Engineer: The target is a DUF3291 domain-containing protein from a Dehalococcoidia bacterium.

Target sequence: MPYHLAQYNIAWLAEPFESALYDDFREALDRINRLAEAASGFVWRHQTEDGNSTGVRVRDDDRILINFSVWEDVESLFNYTYRSGHVELFRKRTKWFSHEDTPYAVLWWIPAGTTPAVHEAEQRLALLKAAGPTAEAFTFKSRFPPPATDSL

Starting minibinder: SFFSPFGGLSPSERKELKREKLERFIKEVEKSKKEMKKLKKELEAELKEATKEGDKEEAKELKYDIKAAEEHLEDSEIFKEMLEEKLKEL

Computed backbone of the complex, before any changes:
């Protein structure tokens, strides 16, 4: 396939990230990231020198965490996303993150072998928020196919 | 196909690999759905107990968790249906 799927989402911290509330989250980060990297169809994830994305700042807001990854196709991303049923992590999400207005997650197609930038991801999320799902910025529930192979 | 004349997988071999992946993902999402259904039942029992004890803050958190579990189950079913559709198109 000449296109890969980019996935970007944000979440708002309920407290400063240094809070003890996030001790379990920080301890789990490396394991969670290794599970993603081992998943079928994983291509790339955004990370800093620390091996994760918790140090990335967007919107001048230190309460926003990002998740940004690239997958071979929609089914690979969704298989990874819906694979976990772990009770402790599921319940902790409501304590770690504030609920914000949607949309907070966006998908789009990129040429295979390219690496997208955080500022591009932010633009895709803004487009989704302003215009709703399109082929340039879409959601799990309103999917669009990759561009036709001969258009490359 | 180690001996493909083009040095790679044939179209038929690529289709078979995709079929196997989709079938594996269907089995995995069904297992995940079963686990989430079990979690939802546990949350509902906890909500009943919290309500009986008058613990309004715990009940509010449990209601949110139950709604999130329901959404996860709905999305998992949509995902399974997508996989089944893709498998039919091979």
């Amino acid at each position: 396939m000449p296109y890969h799927l980019a996935q970007y989402n944000i979440a708002w911290l309920a407290e400063p990230f240094e809070s003890a509330l996030y001790d379990d989250f920080r301890e789990a980060l490396d394991r969670i990231n290794r599970l993603a990297e081992a998943a079928s169809g994983f291509v790339w994830r955004h990370q800093t020198e620390d091996g994760n994305s918790t140090g990335v700042r967007v919107r001048d807001d230190d309460r926003i965490l990002i998740n940004f990854s690239v997958w071979e196709d929609v089914e690979s991303l969704f298989n990874y996303t819906y694979r976990s049923g772990h009770v402790e992590l599921f319940r902790k999400r409501t304590k770690w993150f504030s609920h914000e207005d949607t949309p907070y997650a966006v998908l789009w197609w990129i040429p295979a072998g390219t690496t997208p930038a955080v500022h591009e991801a932010e633009q895709r999320l803004a487009l989704l928020k302003a215009a709703g799902p399109t082929a340039e910025a879409f959601t799990f529930k309103s999917r669009f196919p990759p561009p036709a192979t001969d258009s490359l | 196909s180690f001996f493909s004349p083009f040095g790679g997988l044939s179209p038929s071999e690529r289709k078979e690999l995709k079929r196997e992946k989709l079938e594996r993902f269907i089995k995995e999402v069904e297992k995940s759905k079963k686990e989430m259904k079990k979690l939802k039942k546990e949350l509902e029992a906890e909500l009943k107990e919290a309500t009986k004890e008058g613990d309004k803050e715990e009940a509010k958190e449990l209601k949110y968790d139950i709604k999130a579990a329901e959404e996860h189950l709905e999305d998992s079913e949509i995902f399974k249906e997508m996989l089944e559709e893709k498998l039919k198109e091979l």

Analyst: The structures are predicted, and every verdict on binding is computed from them rather than measured.

Engineer: How would you characterise the impact of L22K+F25Y+E74Q+D75Y on the bound state?

Analyst: It is predicted to be destabilised, so the starting sequence remains the working design. Binder Lys22 and Tyr25 add polar contacts, but replacing binder Asp75 removes a hydrogen bond to target Tyr82 and a salt bridge to target Lys141. Binder Ile78 and Phe79 also leave target Phe140, perhaps displaced by the bulky Tyr75.

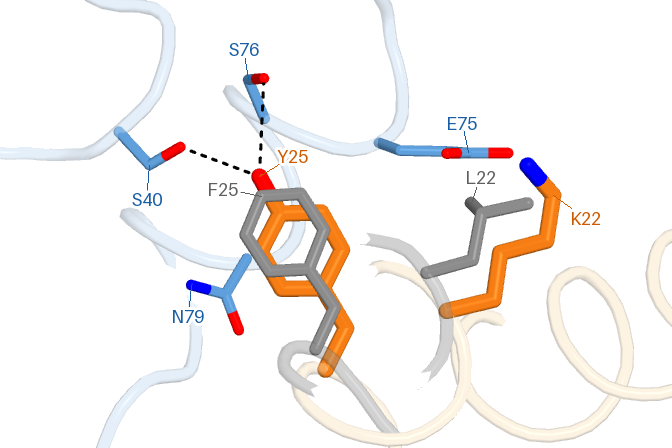
F25Y and L22K near target Ser40, Glu75, Ser76 and Asn79, with old side chains gray, new ones orange and target residues blue. Throughout, dashed lines are the polar contacts of just the one model drawn; the description keeps to bonds found in a majority of the models.

Engineer: Relative to the working design, would E46R+D65T+A69V+L83I be expected to raise or lower binding?

Analyst: Lower it, according to the prediction. Binder Glu46 pairs with target Arg91, and arginine cannot keep that salt bridge. Binder Val69 still touches target Phe90, but binder Leu39 loses that ring. Either loss could matter.

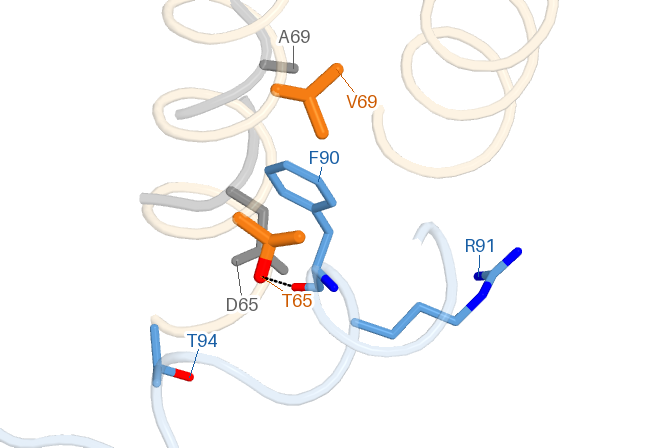
D65T and A69V near target Phe90, Arg91 and Thr94.

Engineer: How does Y64F+D65M+A69M+M82I alter recognition of the target?

Analyst: Predicted recognition worsens sharply. Binder Met82 lies against target Val74, Glu75, Phe78 and Arg143, whereas the shorter, branched isoleucine reaches only Arg143. Binder Leu39 again loses target Phe90, possibly crowded by the new methionines.

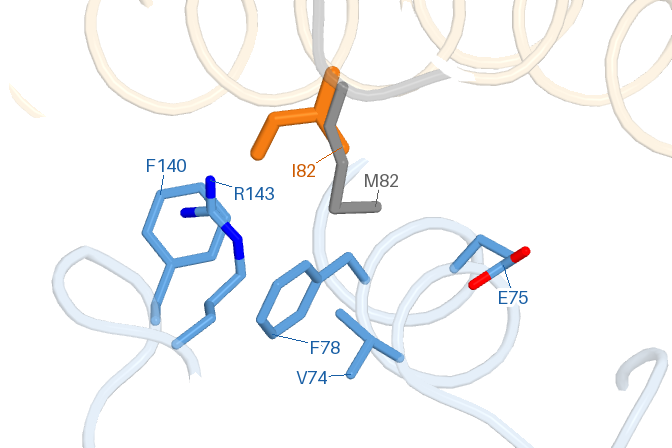
M82I near target Val74, Glu75, Phe78, Phe140 and Arg143.

Engineer: Suppose someone swaps in K21E+S32L+Y64F. Is that an upgrade?

Analyst: No, a large predicted downgrade. Binder Lys21 forms salt bridges with target Asp73 and Glu75, and glutamate presumably turns attraction into repulsion. Binder Leu32 also lacks serine's hydrogen bond to the backbone of target Tyr82.

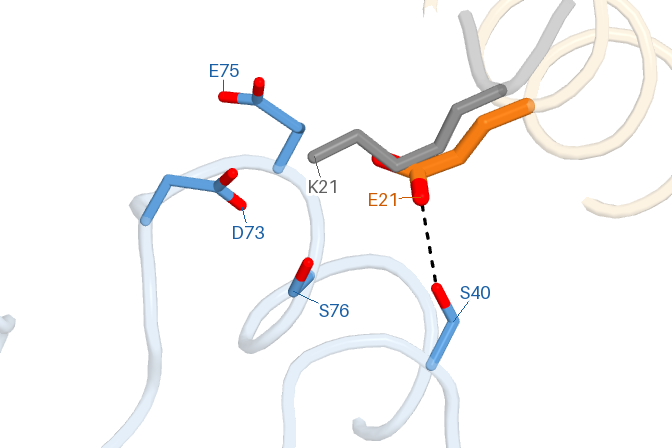
K21E near target Ser40, Asp73, Glu75 and Ser76.

Engineer: Can the E61D+Y64K+I78V+L83E variant out-bind the working design?

Analyst: No, it is predicted to fall far short. Shortening binder Ile78 gives up packing on target Phe140 and Lys141, and binder Lys64 loses tyrosine's contact with target Thr94. Binder Glu83 also puts negative charge beside target Glu75.

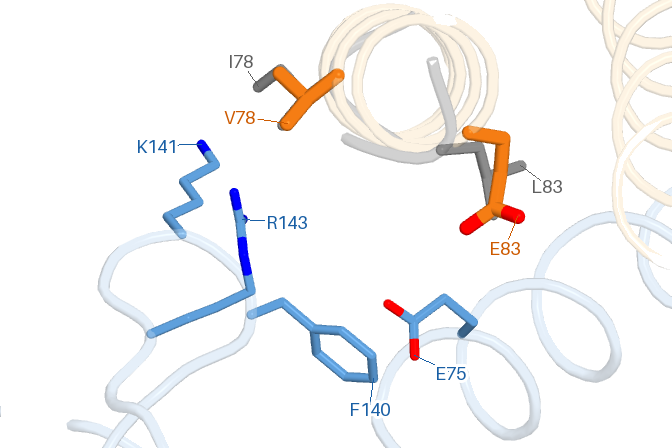
I78V and L83E near target Glu75, Phe140, Lys141 and Arg143.

Engineer: Does D65T+D75M+S76W+I78E favour binding or disfavour it?

Analyst: It strongly disfavours it in the prediction. Binder Glu78 pairs with target Arg143 but abandons target Phe140, and binder Met82 loses target Phe78. Binder Met75 and Trp76 make new contacts, though their bulk may disturb the fit around these rings.

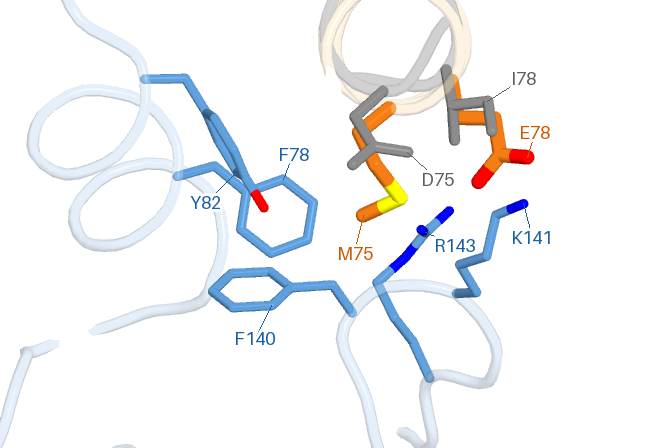
D75M and I78E near target Phe78, Tyr82, Phe140, Lys141 and Arg143.

Engineer: What does K21R+F25Y+E57K do to the bound state?

Analyst: Its predicted stability is essentially unaltered, so nothing carries forward. Binder Arg21 keeps the positive charge, pairing with target Glu72 and Asp73. Binder Tyr25 preserves the ring's packing and adds hydrogen bonds to target Ser40 and Ser76, without evident net gain. Binder position 57 stays clear of the target.

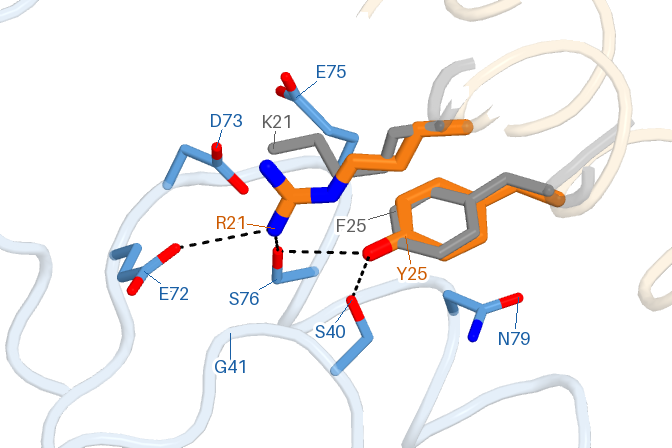
F25Y and K21R near target Ser40, Glu72, Asp73, Glu75, Ser76 and Asn79.

Engineer: Is K21H+F25L+A69W predicted to raise or lower binding?

Analyst: It is predicted to lower it greatly. Binder His21, largely uncharged, loses the salt bridges, and binder Leu25 retains only target Asn79. Binder Trp69 covers target Val87 and Phe90 but seems to push binder Met36 and Leu39 off the ring.

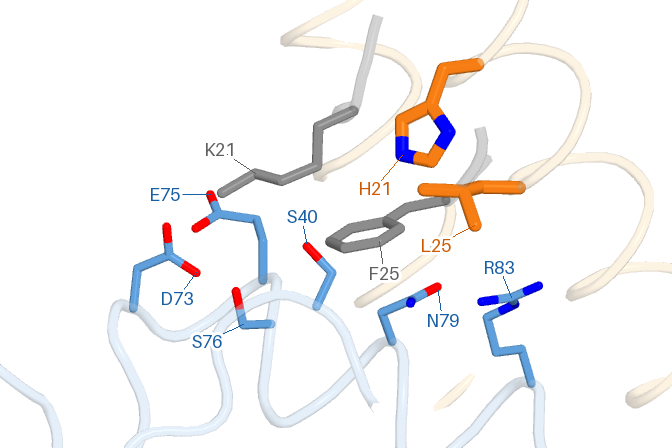
F25L and K21H near target Ser40, Asp73, Glu75, Ser76 and Asn79.

Engineer: How does L39M+L43V+E74I change recognition?

Analyst: Predicted recognition is about unchanged. Binder Met39 keeps leucine's contact with target Phe90 and extends to target Val87 and Arg91, the latter also touched by binder Val43. Binder Ile74 loses only a marginal contact. Another long hydrophobic side chain seems acceptable at binder position 39.

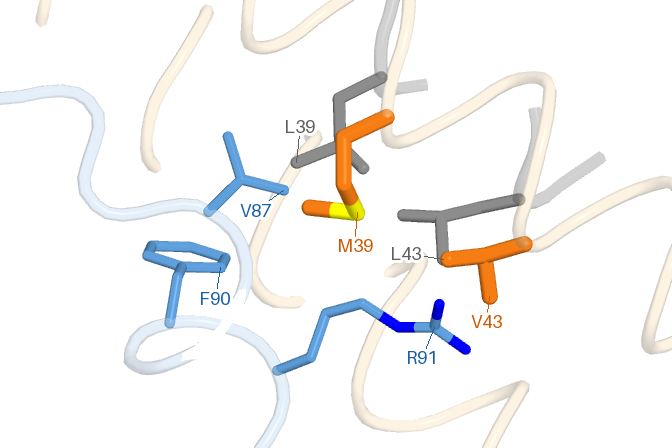
L39M and L43V near target Val87, Phe90 and Arg91.

Engineer: Would E28A+M36Q+A69P be an upgrade?

Analyst: No, more of a wash in the prediction. Binder Ala28 drops the hydrogen bond to target Asn79, and binder Pro69 only grazes target Phe90, while binder Gln36 still lies on that ring. New contacts with target Ser84 and Gly85 may compensate.

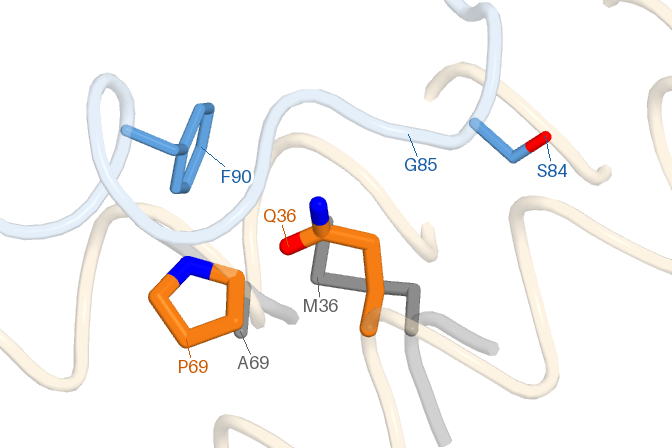
M36Q and A69P near target Ser84, Gly85 and Phe90.

Engineer: Can D65Q+I78T+F79Y beat the working design?

Analyst: No, it is predicted to tie. Binder Gln65 gains hydrogen bonds to target Arg91 and Thr94, and binder Tyr79 keeps its aromatic packing while bonding to the target backbone. Binder Thr78 retains target Phe140 but loses Lys141, which may offset those gains.

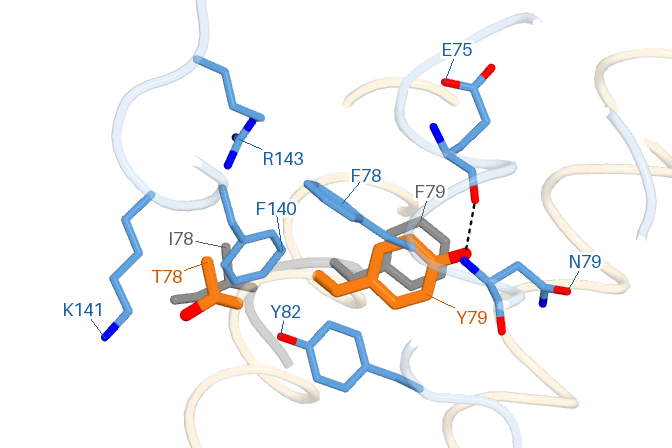
F79Y and I78T near target Glu75, Phe78, Asn79, Tyr82, Phe140 and Lys141.

Engineer: Is binding favoured or disfavoured by K21R+E28N+D75G?

Analyst: Favoured, by prediction, and this becomes the working design. Binder Arg21 keeps lysine's salt bridges and adds hydrogen bonds to target Ser40 and Ser76. Binder Asn28 and Gly75 surrender contacts, while binder Lys31 and Ser32 gain target Ser84. Removing the side chain at binder position 75 may let the helices settle differently. Arginine also appeared in a tie, so it cannot take sole credit.

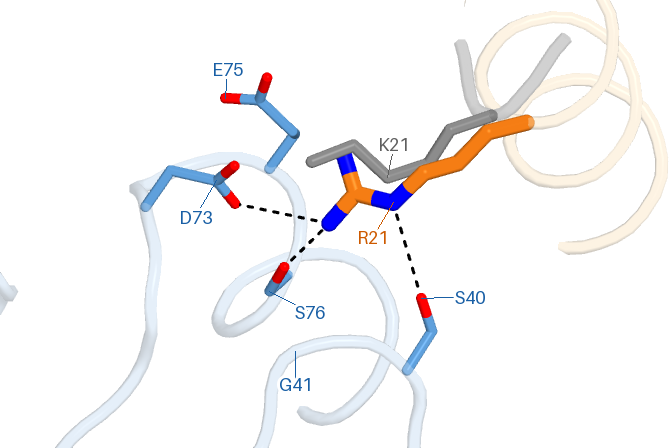
K21R near target Ser40, Asp73, Glu75 and Ser76.

Engineer: How does the bound state respond to L39A+E74P+K86L?

Analyst: It is predicted to be strongly destabilised. In the working design, binder Leu39 covers target Val87, Phe90 and Arg91, and alanine is too short to do so. Binder Pro74 loses glutamate's salt bridge to target Lys141 and may distort the second helix.

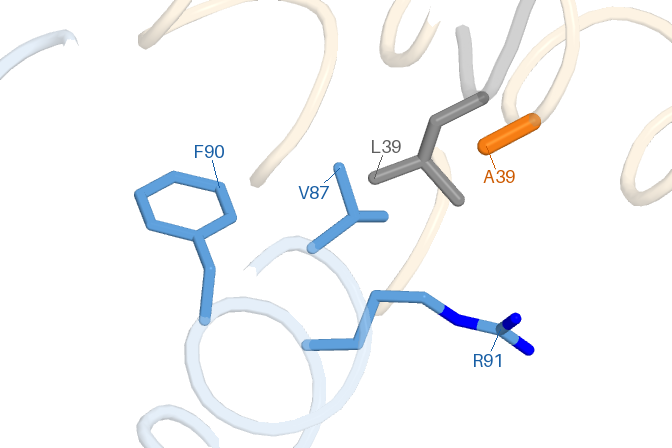
L39A near target Val87, Phe90 and Arg91.

Engineer: Would E61D+S76A+I78M+K86M be expected to raise or lower binding?

Analyst: Raise it, the prediction says, so these substitutions join the working design. Binder Ile78 now only skims the target, whereas flexible methionine reaches target Phe78, Phe140 and Lys141. Binder Ala76 rests on target Tyr82, binder Met86 stays against target Glu75, and binder Asp61 trades a hydrogen bond to target His99 for a salt bridge to target Lys95. Better hydrophobic packing is a plausible cause, though no substitution is isolated.

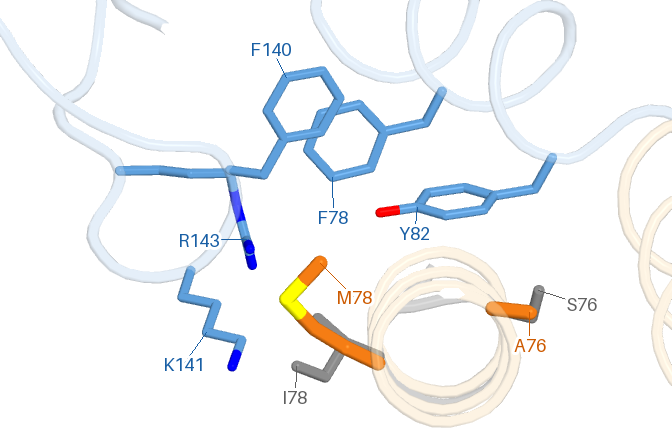
I78M and S76A near target Phe78, Tyr82, Phe140 and Lys141.

Engineer: What happens to recognition with R21Y+V29S+A69V?

Analyst: It worsens in the prediction. Binder Tyr21 keeps a hydrogen bond to target Ser76 but cannot form salt bridges with target Asp73 and Glu75. Binder Lys18 picks up target Glu75, apparently without making up the loss. Contacts at binder positions 29 and 69 hardly change.

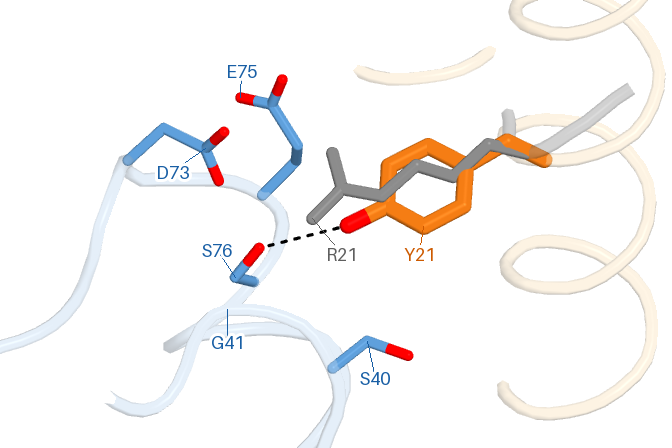
R21Y near target Ser40, Asp73, Glu75 and Ser76.

Engineer: Is swapping in F25T+K31Q+M36D+Y64H an upgrade?

Analyst: No, a large downgrade is predicted. Binder Thr25 loses the ring's packing on target Ser40, Glu75 and Asn79, and neighbouring binder Arg21 loses much of its polar network, suggesting that the ring helps position it. Binder Asp36 leaves target Phe90, and the other substitutions also thin their contacts.

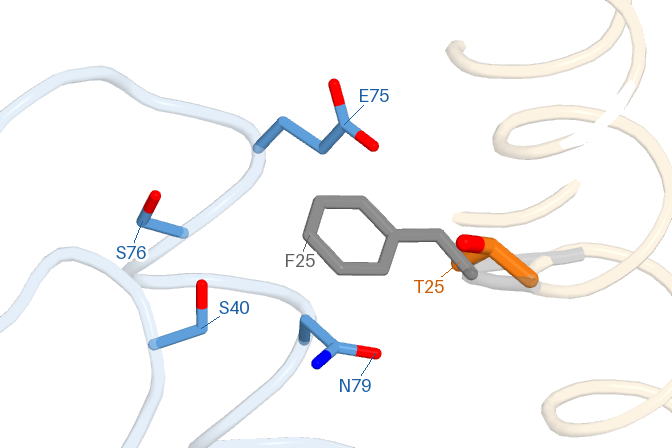
F25T near target Ser40, Glu75, Ser76 and Asn79.

Engineer: Can S32G+Y64L+K88A out-bind the working design?

Analyst: No, the prediction is a tie. Binder Gly32 loses serine's hydrogen bonds to the backbone of target Tyr82 and Arg83, binder Leu64 leaves target His99, and binder position 88 makes no contact. Those interactions may be dispensable, or offset as binder His72 gains target Phe90.

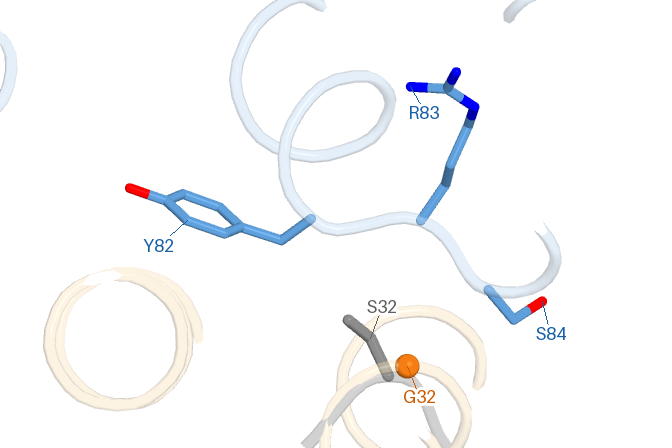
S32G near target Tyr82, Arg83 and Ser84.

Engineer: Does K31N+A69V+E84N favour binding or disfavour it?

Analyst: Neither, it seems from the prediction. Binder Asn31 loosens contact with target Ser84, binder Val69 touches target Phe90 as alanine does, and binder position 84 stays off the interface. Valine's tolerance here suggests that its companions explain the earlier setbacks.

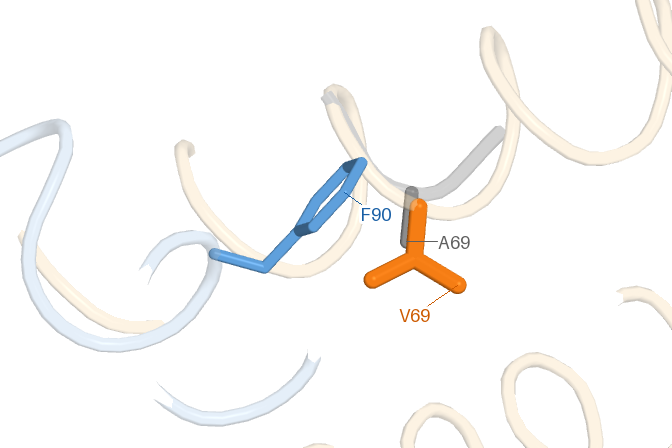
A69V beside target Phe90.

Engineer: Which design comes out best overall?

Analyst: The working design carrying K21R+E28N+D75G and E61D+S76A+I78M+K86M. It is predicted to bind better than the start, with a confidently modelled interface.

Final sequence: SFFSPFGGLSPSERKELKRERLERFIKNVEKSKKEMKKLKKELEAELKEATKEGDKEEAKDLKYDIKAAEEHLEGAEMFKEMLEEMLKEL

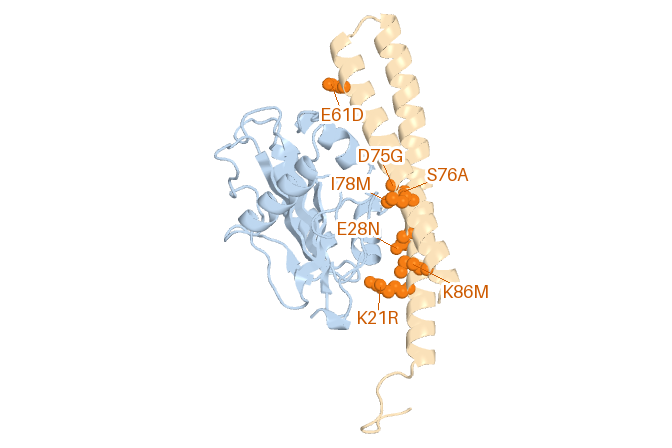
The final complex, with the target pale blue, the binder pale orange and side chains that differ from the start as orange spheres.

Engineer: What does this target want from a binder?

Analyst: Since substitutions come in groups, each preference is an inference. On the first helix, the predictions favour a positive side chain at binder position 21, facing target Asp73 and Glu75, with an aromatic ring beside it at 25. Around target Phe90, they favour long, uncharged side chains at binder positions 36 and 39 and a small one at 69. Acidic binder residues at 46 and 61 suit target Arg91 and Lys95.

On the second helix, they favour methionines at binder positions 78 and 82 and an aromatic ring at 79, covering the patch around target Phe78 and Phe140. Small residues suit binder positions 75 and 76, near target Tyr82.

They disfavour negative charge beside target Glu75, shrinking binder residues 25, 39 or 82, and bulk at binder positions 69, 75 or 76. Extra hydrogen bonds alone are no promise of stronger predicted binding.